The target is a DUF6415 family natural product biosynthesis protein from Streptomyces noursei: MAPLNFSGPDKVEIVVALAAVVGWEQQTAPDPETARAAVTLLDAHGRQAASDLRALSHQIPTESHLAVSLKATLGEASRRLGLPLPSDEQAVSRAQGLARLVEALHRATDTAQGELDRAAGRTTTTKGPQ

We start from this 73-residue minibinder: MNLIEKAEKAVKDGDPKKIAKYLYIILKQMYDYVEKFSGDKKKLKLIRKMMEHPSPKKAKDYLEIILYGLKNQ

The two are predicted to dock like this:
Amino acid sequence: MAPLNFSGPDKVEIVVALAAVVGWEQQTAPDPETARAAVTLLDAHGRQAASDLRALSHQIPTESHLAVSLKATLGEASRRLGLPLPSDEQAVSRAQGLARLVEALHRATDTAQGELDRAAGRTTTTKGPQ
Amino acid sequence: MNLIEKAEKAVKDGDPKKIAKYLYIILKQMYDYVEKFSGDKKKLKLIRKMMEHPSPKKAKDYLEIILYGLKNQ
Repeated sequence: MAPLNFSGPDKVEIVVALAAVVGWEQQTAPDPETARAAVTLLDAHGRQAASDLRALSHQIPTESHLAVSLKATLGEASRRLGLPLPSDEQAVSRAQGLARLVEALHRATDTAQGELDRAAGRTTTTKGPQ
Repeated sequence: MNLIEKAEKAVKDGDPKKIAKYLYIILKQMYDYVEKFSGDKKKLKLIRKMMEHPSPKKAKDYLEIILYGLKNQ
């Protein structure tokens, strides 16, 4: 089986953090230091993702349903990103909340980019949702 | 089929044995890659914990998220 081709360690680390944090439970929760490392990584990535999404949102008609949804997602990002590091007790919960936010930012970005590609006639050959 | 396509099929089929198999293979490759090019011990610990006998639900959740992230690199 051919090995995977990775874009770079930073991107792999983000993907790993998202997956790992989703699976944390009280019985398998990591130590607070590990959880805070995930918070730091997801917060930094989330801030970049929100900045990228905000830039895309300026190209979407403001009265559209998509623009309303993007504004809501960006509003949530503003409230949850850039906060002080969590206490030991809150670290896992904060990391899990950030993971869900980052996933929402990624999906919103995909939706916004897809709409811009459609409007420009650049829709790919993948055809439909299947 | 390449590894990504096999893993996607396993998730679509809901086959817990294949999901666990492909998750482990992908996590091991991610671990080796991060170790070689970053060496960040906290990130390596995250990967190692995910490889420690995840439940079928966790394994599927992990694999879905990882596949989405890898395809959007």

Every structure and every change in binding here is computed, not measured.

We begin with G69->V/Q73->M. The binder's G69, in helix 4, grazes target V15, while Q73, in the tail, hydrogen-bonds to target S7. Against the starting design, our reference, binding is predicted to be worse. No reliable pose emerges, so crowding at 69 and lost hydrogen bonds at 73 are only possible explanations.

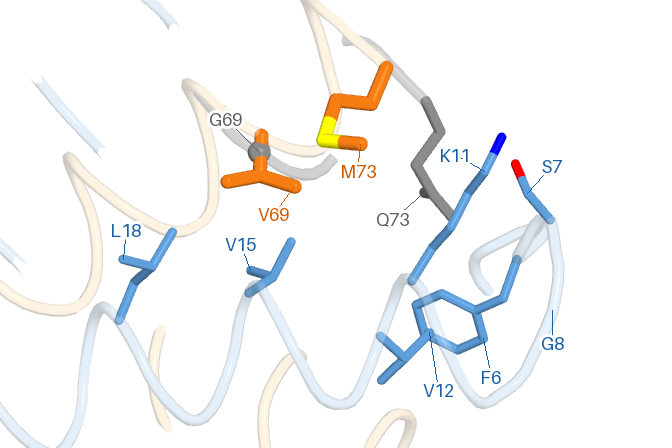
G69->V/Q73->M is laid onto the earlier pose near target S7 and V15, with old side chains gray, new ones orange and target residues blue. These views use one predicted model apiece and draw its polar contacts as dashes; the text goes by what most predictions agree on, which may be fewer bonds.

In helix 3, I47->L/M50->I replaces an isoleucine resting on target V16 and a methionine covering target A19 and A20. The predicted effect on binding is negative. The variant cannot be placed confidently. Both replacements are hydrophobic, so shape may be the problem.

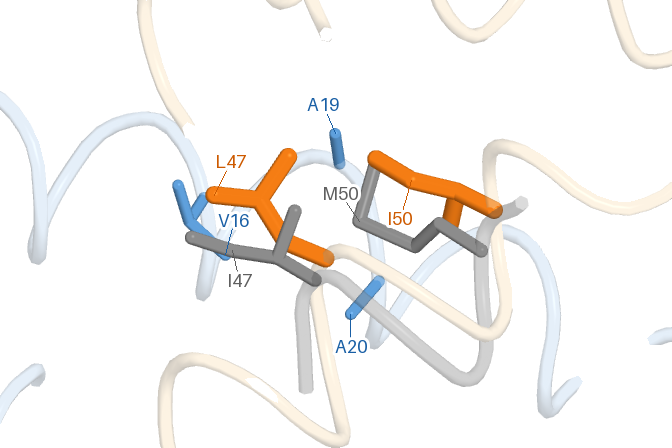
I47->L/M50->I is shown with target V16, A19 and A20.

K43->V, also in helix 3, replaces a lysine lying against target E13 and L41. This is likely an improvement, and it becomes the reference. The valine touches target E13 and V16, and the binder's L46 and M50 now reach V16 too. A compact nonpolar side chain may let the helix settle onto this hydrophobic patch.

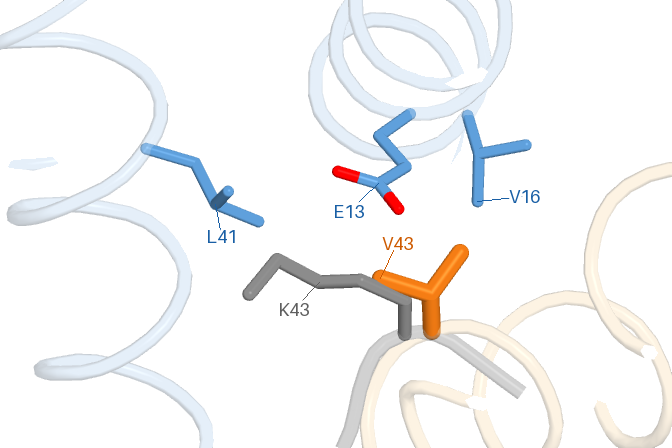
K43->V is shown with target E13, V16 and L41.

In helix 2, I26->L alters a contact with target L4. What it does to predicted binding is essentially nothing, so we keep isoleucine. Leucine meets the same residue, suggesting that either hydrophobic shape serves.

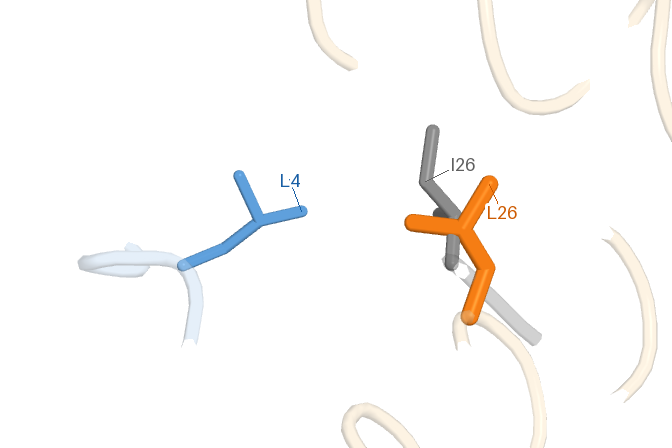
I26->L appears beside target L4.

Further along helix 2, Y33->L replaces a tyrosine that sits against target F6, G8, P9 and V12 and hydrogen-bonds to the G8 backbone. What this produces is much weaker predicted binding. There is no dependable pose, but leucine lacks both the broad ring and the hydroxyl, and either loss could matter.

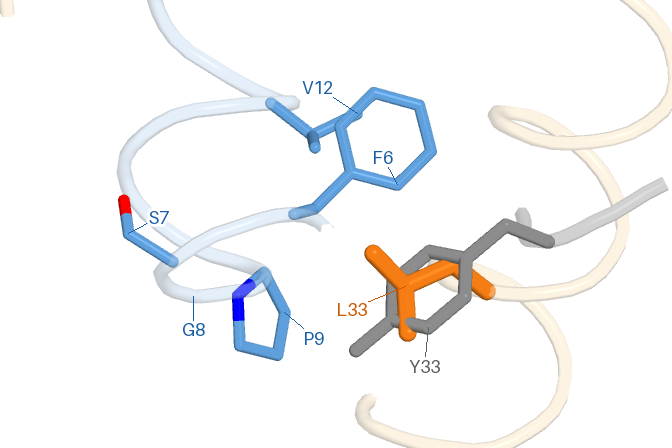
Y33->L is shown with target F6, G8, P9 and V12.

Now take D40->E/I66->M. The binder's D40 lies in a loop near the like charge of target E13, and I66, in helix 4, contacts target V15 and A19. Compared with the reference, predicted binding is far worse, with no trustworthy pose. Glutamate might bring the negative charges closer, or methionine might fit poorly; we cannot separate the two.

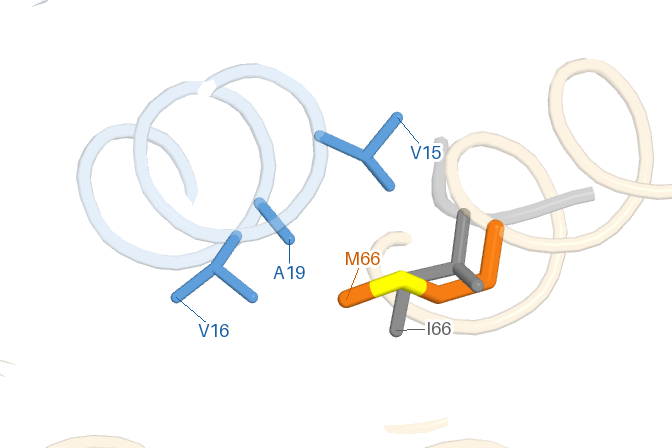
I66->M is laid onto the earlier pose near target V15, V16 and A19.

Y33->R/D61->S changes the tyrosine bonded to target G8, along with a helix 4 aspartate touching target V22. The computed effect on binding is strongly negative, and the binder's placement is uncertain. A flexible, charged arginine is plausibly a poor substitute for a ring on this largely nonpolar surface, though the serine may contribute.

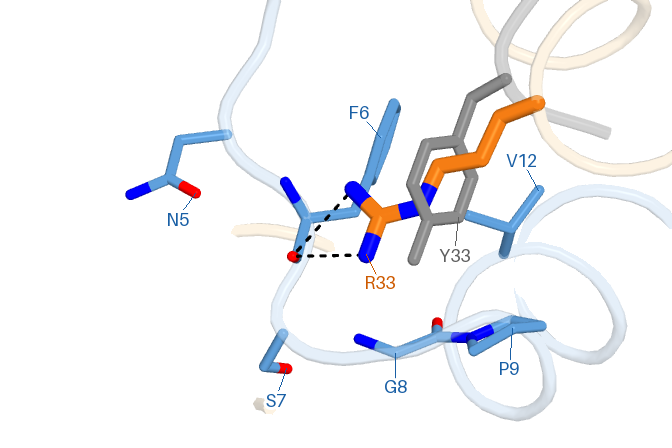
Y33->R is shown with target F6, G8, P9 and V12.

Y33->M/K57->R replaces that same tyrosine and a helix 4 lysine that has no lasting contact with the target. This is likely a major setback, again without a reliable pose. Every variant lacking Y33 fares badly, which suggests that hydrophobicity alone cannot do its job.

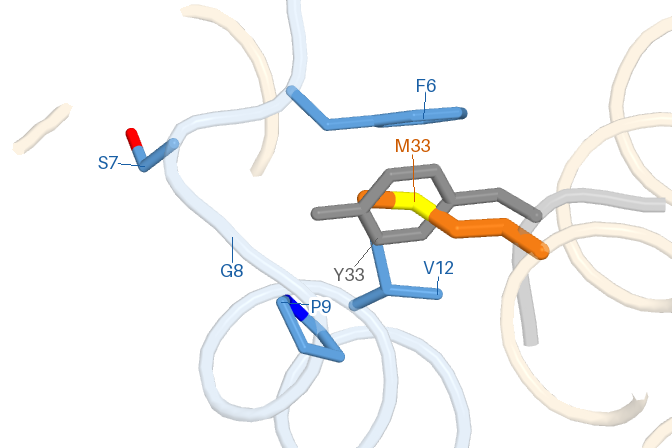
Y33->M appears among target F6, G8, P9 and V12.

In helix 4, Y62->Q replaces a tyrosine resting on target A19 and G23. What this does to predicted binding is improve it greatly, giving us a new reference. Glutamine keeps both contacts, adds target V22 and hydrogen-bonds to the A19 backbone. A slimmer side chain that satisfies a backbone group probably suits this spot. Elsewhere, the binder's K45 gains a salt bridge to target E33.

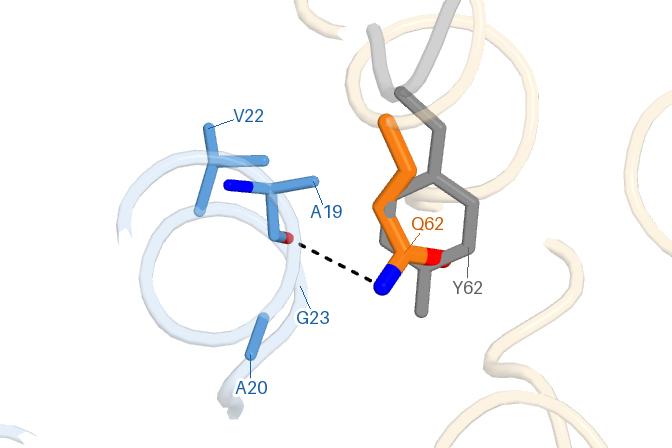
Y62->Q is shown with target A19, A20, V22 and G23.

S38->V, in helix 2, replaces a serine hydrogen-bonded to target E13. The prediction is essentially unaltered binding, and serine stays. Valine leans on target P9 instead, while the binder's Y33 loses its P9 contact and its bond to G8. Gains and losses may cancel.

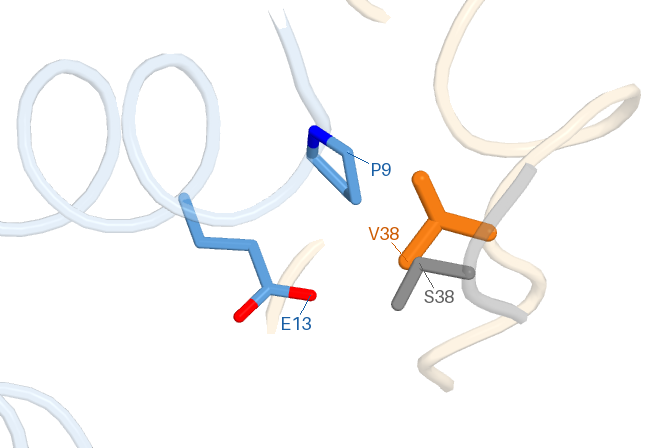
S38->V appears with target P9 and E13.

Back in helix 3, consider K42->L/K49->M. K42 lies against target A37, T40 and L41, while K49 only brushes target D31 and T34. Set against the reference, binding is predicted to be better, and we carry both replacements forward. Leucine contacts target A37 and L41, and methionine reaches target P30. Added nonpolar packing may outweigh the loss of the binder's K45 bridge to E33, but neither replacement can take sole credit.

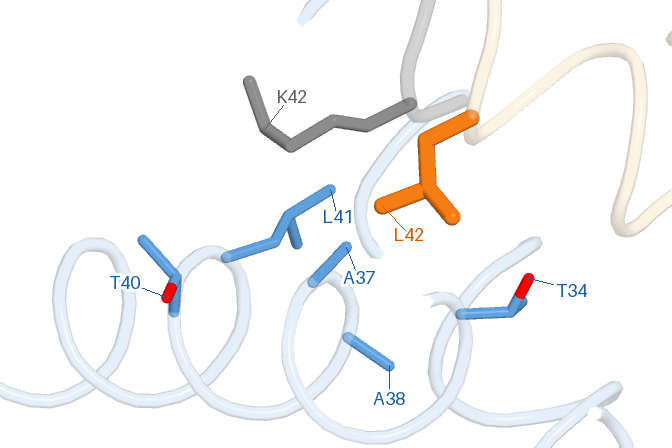
K42->L is shown with target A37, T40 and L41.

F37->V/I66->V shrinks a helix 2 residue that skims target P9 and the helix 4 residue on target V15 and A19. The expected effect on binding is neutral, so the reference stands. V37 sits against target P9, while V66 retains only V15. Smaller hydrophobic residues seem tolerable here, at least together.

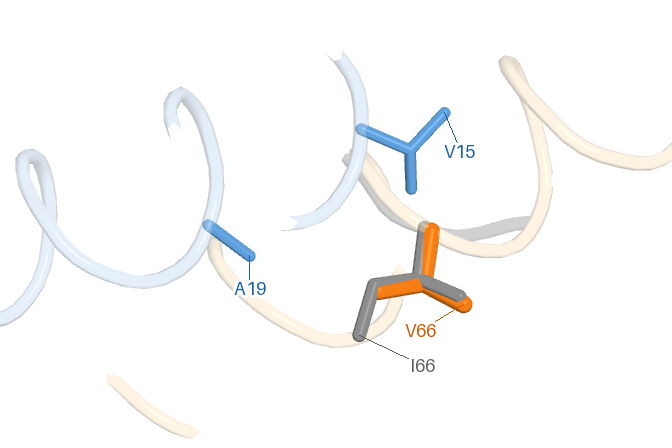
I66->V appears beside target V15 and A19.

K58->Y, in helix 4, replaces a lysine lying along target G23 and E25. It is likely a wash, and we keep lysine. Tyrosine meets the same residues, so the ring apparently adds little.

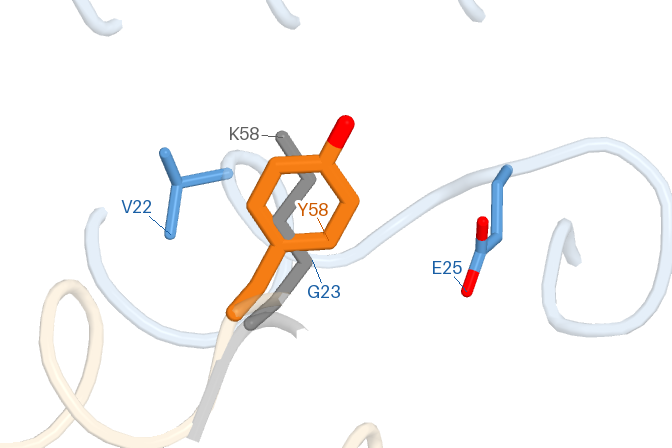
K58->Y is shown with target V22, G23 and E25.

Q29->G removes a helix 2 side chain that touches target P3 and F6 and hydrogen-bonds to the L4 backbone. Relative to the reference, this does almost nothing to predicted binding, and it is not kept. Glycine scarcely reaches target L4 and F6. The contacts do not explain why the loss costs so little.

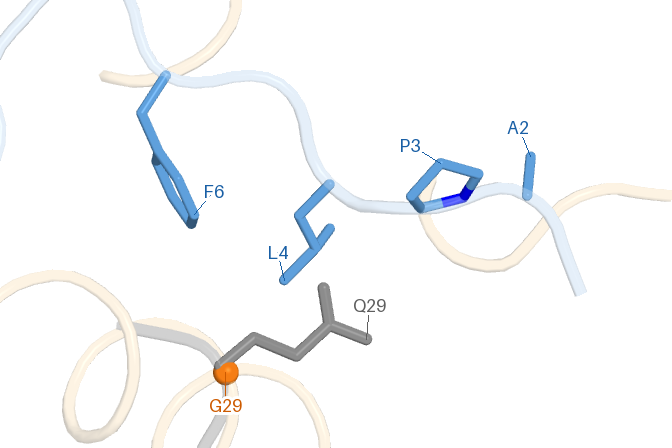
Q29->G appears with target P3, L4 and F6.

F37->L/M50->E changes the phenylalanine near target P9 and the methionine over target A19 and A20. What it produces is about the same computed binding, leaving the reference in place. Leucine contacts P9, and glutamate only grazes A20. A new hydrogen bond from the binder's S55 to the target's G23 backbone may help offset the lost packing.

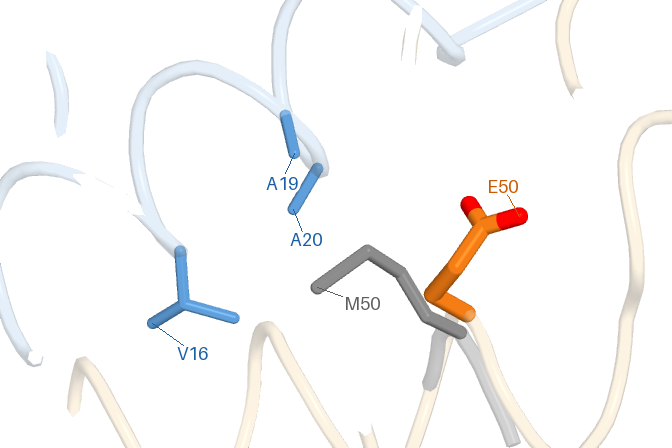
M50->E is shown with target V16, A19 and A20.

In helix 1, L3->F/I4->R replaces a leucine touching target M1 and L4 and an isoleucine touching target L4. Against the reference, predicted binding is equivalent, and neither replacement is kept. Phenylalanine meets target P3 and L4, and arginine still reaches L4, so this end of the target seems permissive.

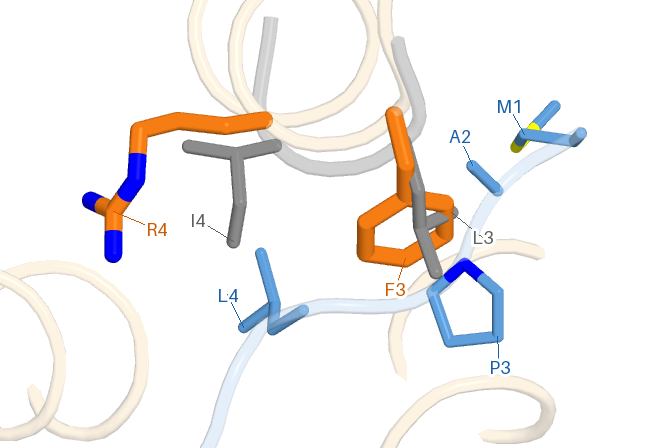
L3->F/I4->R appears with target M1, A2, P3 and L4.

The best design overall carries K42->L/K43->V/K49->M/Y62->Q and is predicted to bind far better than the start, with a confidently modelled interface: MNLIEKAEKAVKDGDPKKIAKYLYIILKQMYDYVEKFSGDKLVLKLIRMMMEHPSPKKAKDQLEIILYGLKNQ

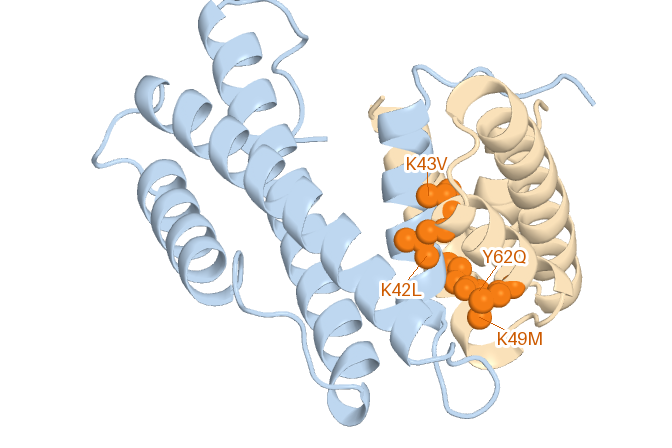
The whole complex shows the target in pale blue and the binder in pale orange, with K42->L/K43->V/K49->M/Y62->Q as orange spheres.

So what does this target want? The predictions favor tyrosine at binder position 33, against target F6, G8, P9 and V12, and glutamine at 62, bonded to the target's A19 backbone. Along helix 3, they favor nonpolar residues over lysine: valine at 43 for target V16 and, as a pair, leucine at 42 and methionine at 49 for target A37, L41 and P30. The replacements tried at binder positions 3, 4, 26, 29, 37, 38 and 58 make little difference.

Above all, the predictions favor leaving Y33 alone. They also argue against D40->E/I66->M and, less strongly, I47->L/M50->I and G69->V/Q73->M, although those warnings apply to each pair as a whole.